Client: A phenylalanine, one of an adjacent pair on a loop, stands out at this site. The target is a nitroreductase family deazaflavin-dependent oxidoreductase from Kineosporia, and the design is an 84-residue minibinder.

Target sequence: MAESSTAPASEIADNLQTIEGFRAGRDGLGGFFPRSALLLLTTTGARSGQERTWPVVRFVIDGRLSVVGSAAGRDQHPAWYHNLLVNPQVVVEQWVDDVYESFSAVATVAAPQERDALWAEVIRQNPNFAGYPAMTTRTLPIVFLNRL

Starting binder: SKELFKRLVAQVMSVEMVLIFASDYRKNKDKIDEEKMKKYKDEFMRIAEETGDARKALEIMKKKLSPEDFKALMQFMAAEMLKQ

Predicted complex (target, then binder):
């Protein structure tokens, strides 16, 4: 979602539909993505102060709830990454063992050496992430979501 | 079928990829040859069915196509995934 803060038309609408379905307990995108593979991340805008919610891929890396700032390999970081650098308190919504929960968390960005050490585990958990580094020169951040 | 296609896409794209690539398709639609992409989509599906392996099928398409055409195919398939 690196460009989506200046957003084209239907991306916001598609995200809202996914968000609505997730909160209603539906699996993502017509049932093809298990709700347990996603989380909703709500950040506070760095300049606007407005909250925005994104559906993102859910990782648990070394027991730590995590998200990856991949933006499908775009050259710009996703907008939510910029937001949490300024406003690290975020809200997480997830489904674990068929239980919905919503909680506040403090986002922390993995240090470069830690991020590099964990990248193989990101790929192991979701092989679709393997192609992103070849698409851009930016380092794709791993962000831990530390439950308050 | 539509169901089979969507199941194959879910094996090779994350939810993030589908949402972002579909948005990219809509931005680039005027530059993308849809009839060509439909043929490539059908080829991807045929290879995936023959091999039993959607990732292998996608890799074969990646090696066969120019980088520009492969990118367009990914965007086209993501947009097709969201139809309904």
């Amino acid at each position: 979602m690196a460009e989506s803060s200046t957003a084209p038309a239907s991306e916001i609408a598609d995200n809202l539909q996914t968000i609505e379905g997730f909160r209603a307990g539906r699996d993502g995108l017509g049932g093809f993505f298990p709700r347990s593979a996603l989380l909703l991340l709500t950040t506070t805008g760095a300049r606007s102060g407005q909250e925005r919610t994104w559906p993102v891929v859910r990782f648990v890396i070394d027991g730590r709830l995590s998200v990856v700032g991949s933006a499908a390999g775009r050259d710009q970081h996703p907008a939510w990454y910029h937001n949490l650098l300024v406003n690290p308190q975020v809200v997480v919504e997830q489904w674990v063992d068929d239980v919905y929960e919503s909680f506040s968390a403090v986002a922390t960005v993995a240090a470069p050496q830690e991020r590099d050490a964990l990248w193989a585990e990101v790929i192991r958990q979701n092989p679709n992430f393997a192609g992103y580094p070849a698409m851009t020169t930016r380092t794709l951040p791993i962000v831990f979501l530390n439950r308050l | 079928s539509k169901e089979l296609f969507k199941r194959l896409v879910a094996q090779v794209m994350s939810v993030e990829m589908v949402l972002i690539f579909a948005s990219d398709y809509r931005k680039n639609k005027d530059k993308i040859d849809e009839e060509k992409m439909k043929k490539y989509k059908d080829e991807f599906m045929r290879i995936a069915e023959e091999t039993g392996d959607a990732r292998k099928a996608l890799e074969i398409m990646k090696k066969k196509l120019s980088p520009e055409d492969f990118k367009a195919l990914m965007q086209f398939m993501a947009a097709e995934m969201l139809k309904q």

Consultant: The structures and the effect of each replacement are inferred from computer predictions, not measured.

Client: The binder's Leu19, in helix 2, rests against the target's Asp14. What does Leu19 to Met do?

Consultant: It is predicted to weaken binding. Methionine keeps that contact and also reaches the target's Leu29, so the contacts alone don't explain the decline.

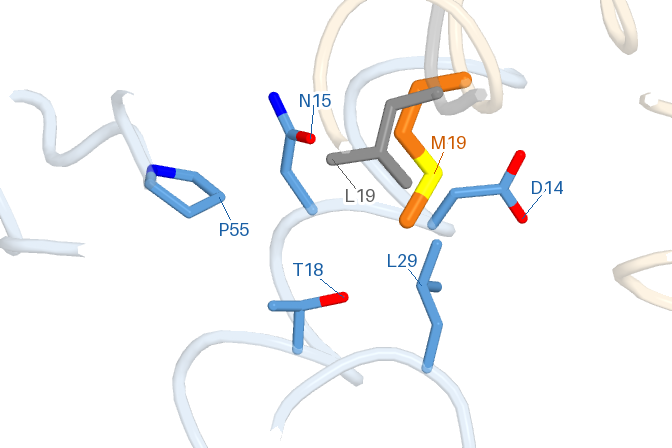
Leu19 to Met, with the old side chain gray, the new one orange, and target residues including Asp14 and Leu29 blue. Each close-up shows one of several predicted models, with close polar atoms joined by dashes; the text follows the consensus of the predictions, so the two can differ.

Client: Binder Val15 nestles among the target's Leu29, Phe33 and Leu38. How about Val15 to Pro?

Consultant: That is predicted to be harmless, though without benefit, so valine stays. Proline keeps those partners and adds the target's Val57. The start of a helix often tolerates its ring, which may apply here.

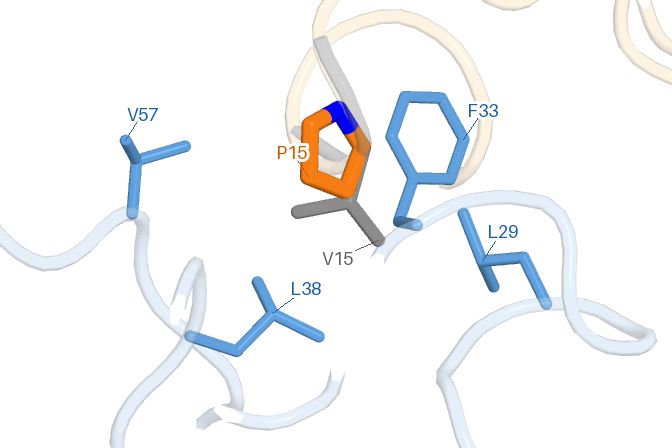
Val15 to Pro among the target's Leu29, Phe33, Leu38 and Val57.

Client: Suppose Leu19 to Met, by the target's Asp14, comes with Ser23 to Ala, where serine touches the target's Glu11.

Consultant: Computed binding goes down. Alanine still meets Glu11, and methionine again reaches the target's Leu29. Methionine was unfavorable alone, so alanine may bear no blame.

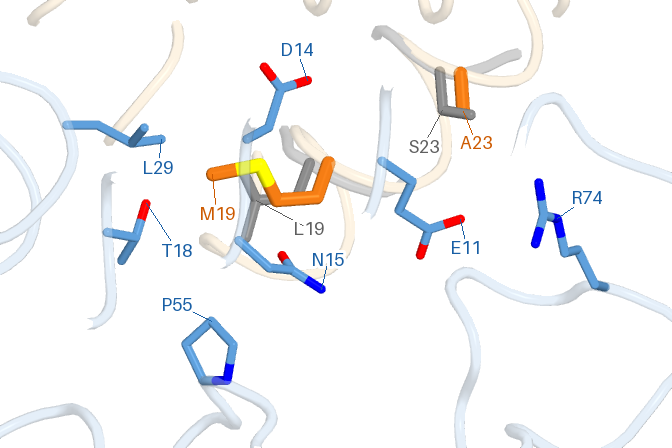
Leu19 to Met and Ser23 to Ala near the target's Glu11, Asp14 and Leu29.

Client: In helix 1, binder Glu3 lies against the target's Phe32. And Glu3 to Gln?

Consultant: Computed binding is about unchanged, and glutamate stays. Glutamine only grazes the ring, suggesting that this contact contributes little.

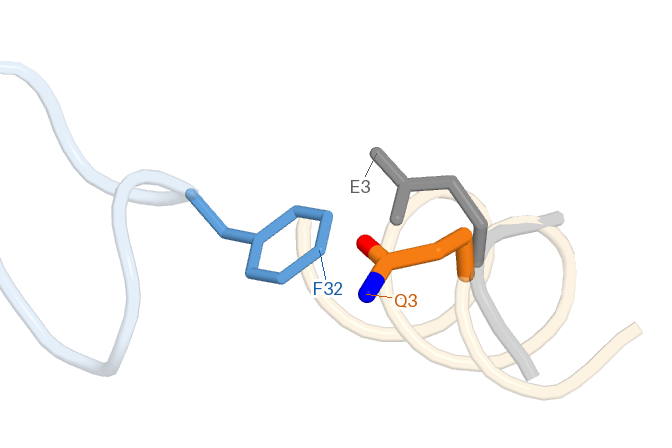
Glu3 to Gln beside the target's Phe32.

Client: What about Met74 to Lys with Met81 to Phe, in helix 5? Met74 has no lasting target contact, while Met81 touches the target's Phe32 and Phe33.

Consultant: This mutant is predicted to stabilize the complex and becomes the best design so far, so both replacements carry forward. Phe81 meets both rings plus the target's Leu29. Fuller hydrophobic packing is a plausible reason, although the lysine's effect isn't separated out.

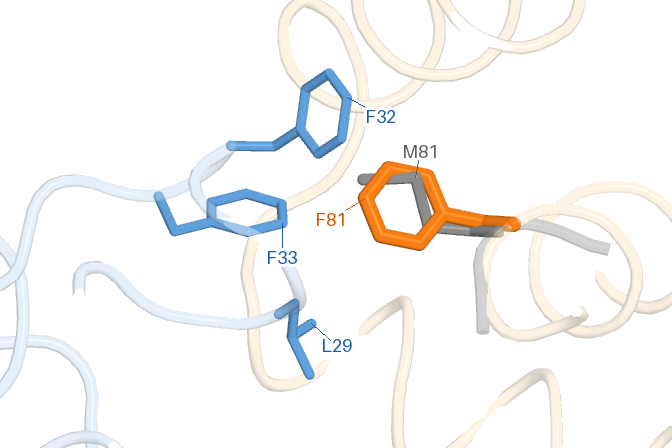
Met81 to Phe with the target's Leu29, Phe32 and Phe33.

Client: From there, take Met13 to Ile with Leu82 to Ala. Met13's backbone hydrogen-bonds to the target's Asn128, and Leu82 touches the target's Leu29.

Consultant: The pair is predicted to be very harmful. The backbone bond disappears, isoleucine merely brushes the target's Phe33 and Asn128, and alanine loses touch with the target. Both losses could contribute.

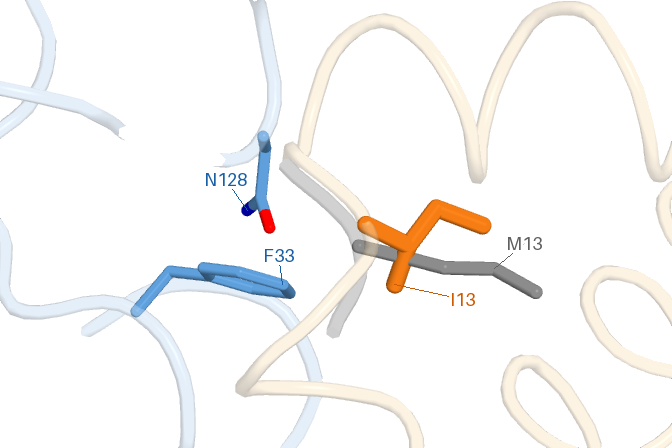
Met13 to Ile near the target's Phe33 and Asn128.

Client: Binder Ile20 sits against the target's Ala71, Ala72 and Arg74, and binder Asp24 forms a salt bridge with that arginine. What of Ile20 to Leu with Asp24 to Ile?

Consultant: Computed binding goes down sharply. Leucine loses Ala72, and isoleucine has no charge to offer Arg74. The missing bridge probably matters, but so might the altered packing.

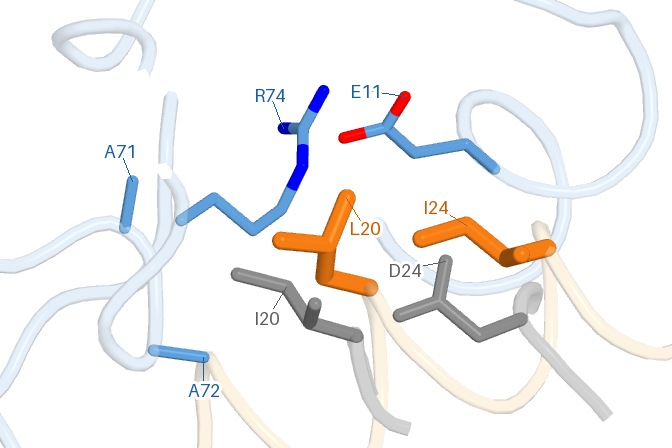
Ile20 to Leu and Asp24 to Ile by the target's Ala71, Ala72 and Arg74.

Client: And Ser14 to Gly with Asp24 to Pro? That loop serine hydrogen-bonds to the target's Tyr132, while the aspartate pairs with the target's Arg74.

Consultant: This mutant is predicted to destabilize the complex greatly. Both interactions vanish. Glycine may also loosen the loop, and proline may distort helix 2.

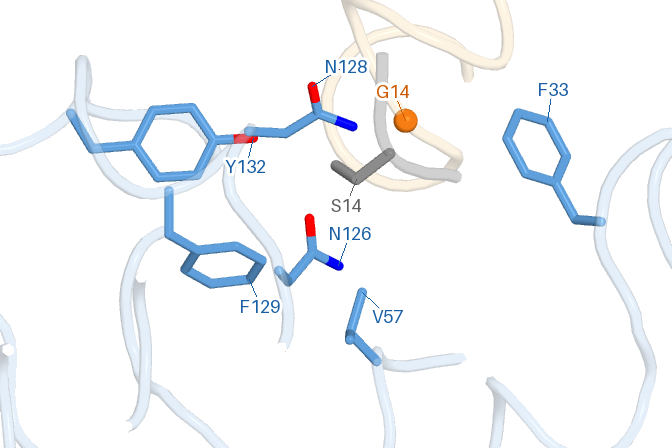
Ser14 to Gly near the target's Phe33, Asn128 and Tyr132.

Client: Binder Arg26 hydrogen-bonds to the target's Ser10 and makes a salt bridge with its Asp14. How does Arg26 to Asn fare?

Consultant: It is predicted to weaken binding severely. Asparagine hydrogen-bonds to Asp14 but loses Ser10 and the bridge. It seems to lack both the reach and the charge.

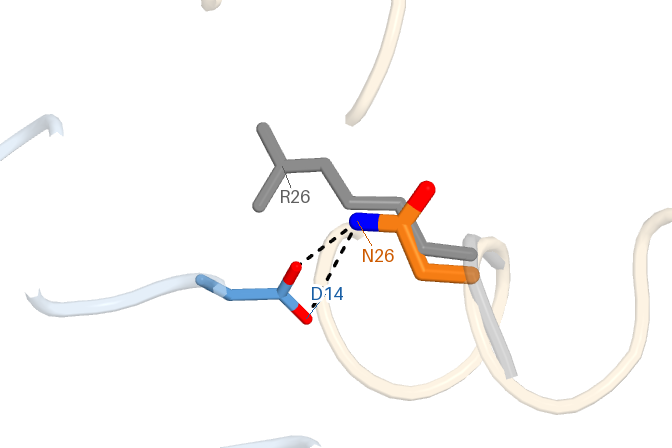
Arg26 to Asn by the target's Asp14, with the old binder overlaid on the new pose.

Client: What does Leu82 to Ala do alone, where leucine touches the target's Leu29?

Consultant: It is predicted to be harmful. Alanine makes no lasting contact, perhaps leaving the hydrophobic patch less covered. The decline is smaller than when Met13 to Ile accompanies it, suggesting that replacement has its own cost.

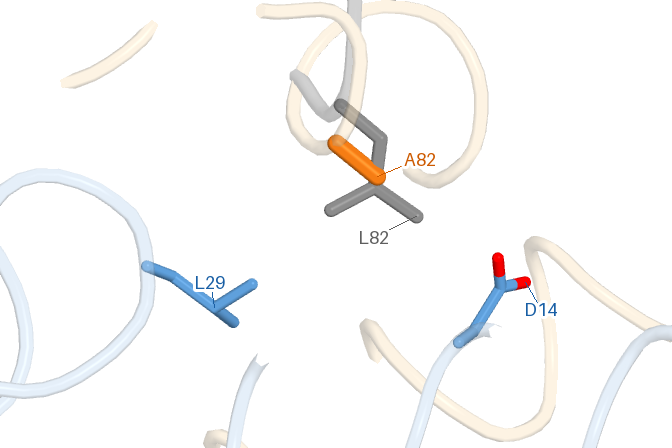
Leu82 to Ala near the target's Asp14 and Leu29.

Client: Binder Phe81 covers the target's Leu29, Phe32 and Phe33. What happens with Phe81 to Thr?

Consultant: Computed binding goes down steeply. Threonine loses both rings and only skims Leu29. As the sole replacement, it supports a need for hydrophobic bulk here.

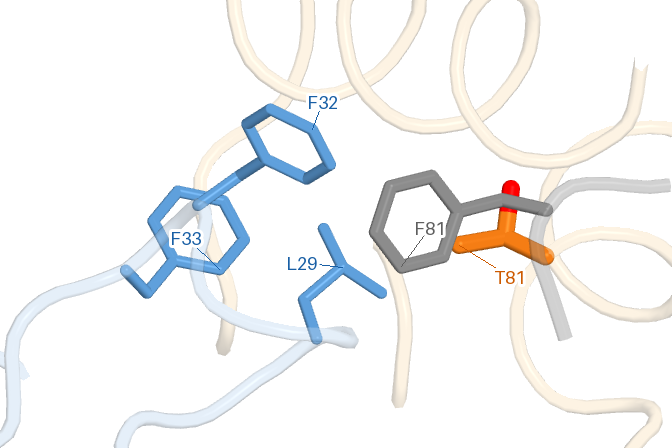
Phe81 to Thr with the target's Leu29, Phe32 and Phe33.

Client: Consider Arg7 to Phe with Arg26 to Gln. Arg7 leans on the target's Phe32, and Arg26 engages the target's Ser10 and Asp14.

Consultant: Together they are predicted to be very harmful. Phe7 retains the Phe32 contact, but glutamine hardly reaches Ser10 and forms no salt bridge. The asparagine mutant makes position 26 the likelier cause, without clearing position 7.

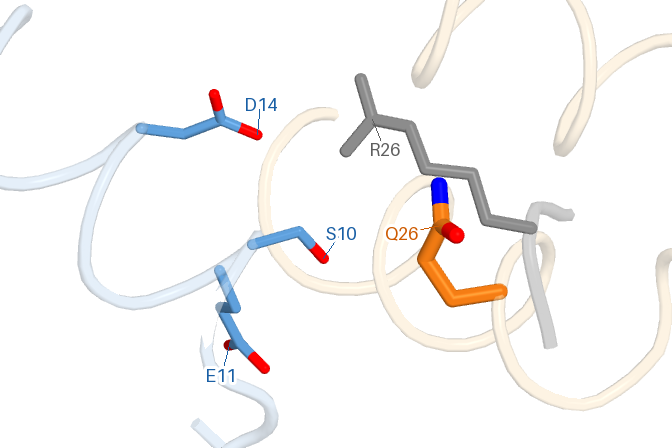
Arg26 to Gln near the target's Ser10, Glu11 and Asp14.

Client: In the best design so far, Ser23 hydrogen-bonds to the target's Glu11. What about Ser23 to Lys?

Consultant: It is predicted to destabilize the complex. Lysine touches Glu11 without that bond and approaches the target's Arg74, which probably repels it. Binder Glu16 also loses its hydrogen bonds to the target's Ser70 and Tyr132.

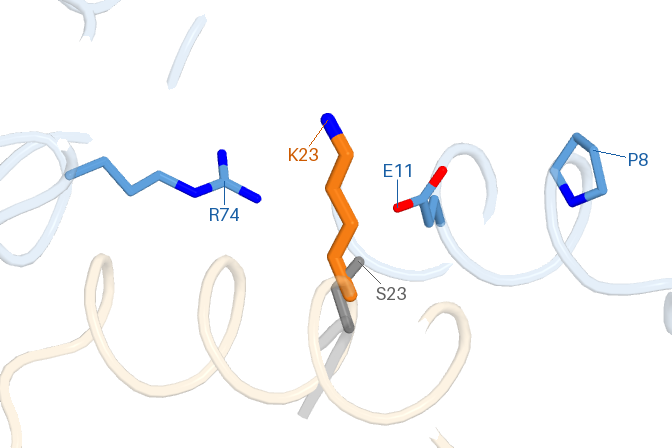
Ser23 to Lys among the target's Pro8, Glu11 and Arg74.

Client: Back at the arginine facing the target's Ser10 and Asp14, how about Arg26 to Lys?

Consultant: That is predicted to weaken binding, though less than asparagine does. Lysine touches Ser10 but makes neither the hydrogen bond nor the salt bridge. Positive charge alone apparently can't replace arginine's longer reach and broad bonding tip.

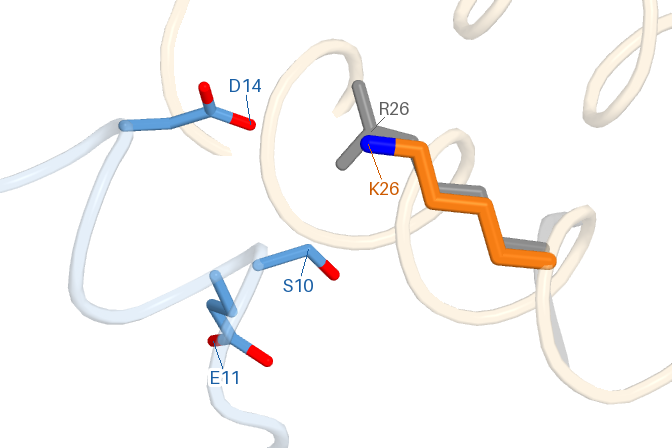
Arg26 to Lys near the target's Ser10, Glu11 and Asp14.

Client: Now Val12 to Asn with Glu16 to Lys. The valine grazes the target's Asn128, and the glutamate hydrogen-bonds to the target's Ser70, Tyr132 and Ala72 backbone.

Consultant: Computed binding goes down drastically. This mutant can't be placed reliably on the target, so its contacts are unknown. Lysine would presumably suit those hydrogen-bond donors poorly, but the asparagine might also disturb the binder's fold.

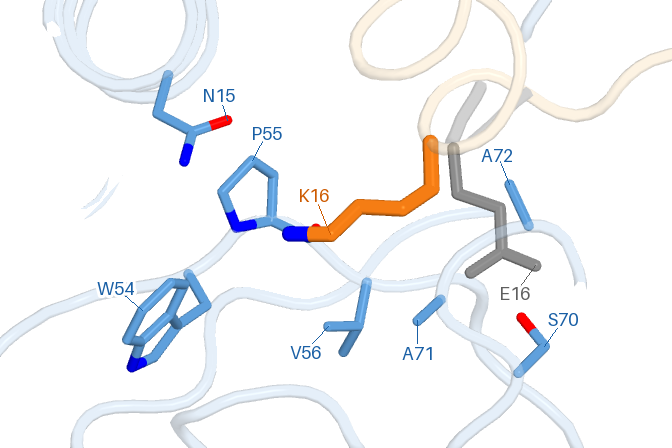
Glu16 to Lys with the target's Ser70, Ala71 and Ala72.

Client: What of Gln11 to Asp with Ile20 to Asn? The glutamine lightly touches the target's Asn128, and the isoleucine lies on the target's Ala71, Ala72 and Arg74.

Consultant: The pair is predicted to weaken binding greatly. Aspartate still only grazes Asn128. Asparagine gains hydrogen bonds to Arg74 but loses Ala71. Those bonds may not repay the lost nonpolar packing, though the aspartate could share the blame.

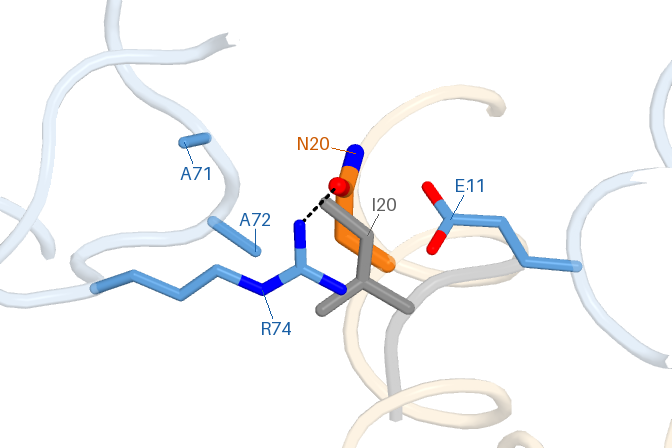
Ile20 to Asn by the target's Ala71, Ala72 and Arg74.

Client: Binder Lys27, in helix 2, has no regular partner on the target. And Lys27 to Glu?

Consultant: It is predicted to strengthen binding and is kept. Glutamate rests against the target's Pro8, while binder Leu82 slips away from the target's Leu29. The new contact may help, as may a better local charge balance.

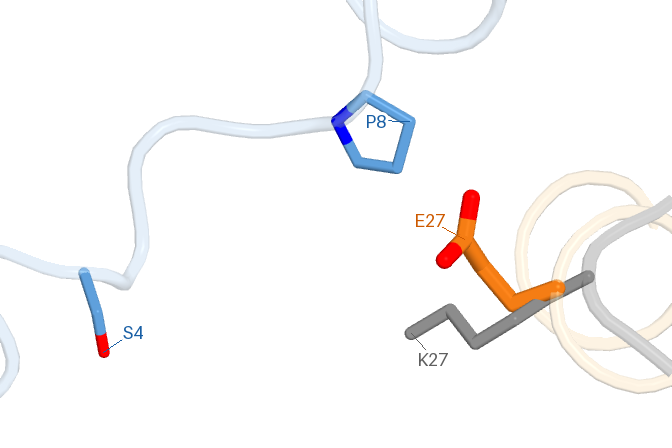
Lys27 to Glu near the target's Ser4 and Pro8.

Client: Which design is best overall?

Consultant: The one carrying Lys27 to Glu, Met74 to Lys and Met81 to Phe. It is predicted to bind far better than the start, with a confidently modelled interface.

Final binder: SKELFKRLVAQVMSVEMVLIFASDYRENKDKIDEEKMKKYKDEFMRIAEETGDARKALEIMKKKLSPEDFKALKQFMAAEFLKQ

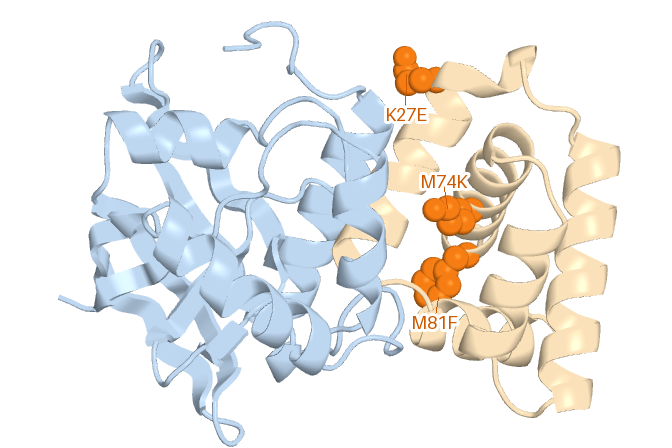
The final complex, with the target pale blue, the binder pale orange and the changed side chains as orange spheres.

Client: So what does this target want from a binder?

Consultant: The predictions favor hydrophobic cover for the target's Leu29, Phe32 and Phe33, with a large aromatic at binder position 81 and a compact nonpolar residue at 15. Leucine is preferred to alanine at 82, although its target contact doesn't persist.

Along helix 2, they favor Arg26 for the target's Ser10 and Asp14, and glutamate over lysine at 27. Evidence from paired replacements is less certain, but supports keeping Glu16 for the target's Ser70, Ala72 and Tyr132, nonpolar Ile20 against the target's Ala71 and Ala72, and acidic Asp24 opposite the target's Arg74. The same goes for Met13 and Ser14 in the binder's loop.

They disfavor a small polar residue at 81, a shorter one at 26, methionine at 19 and lysine at 23. An added contact or hydrogen bond does not by itself mean better predicted binding.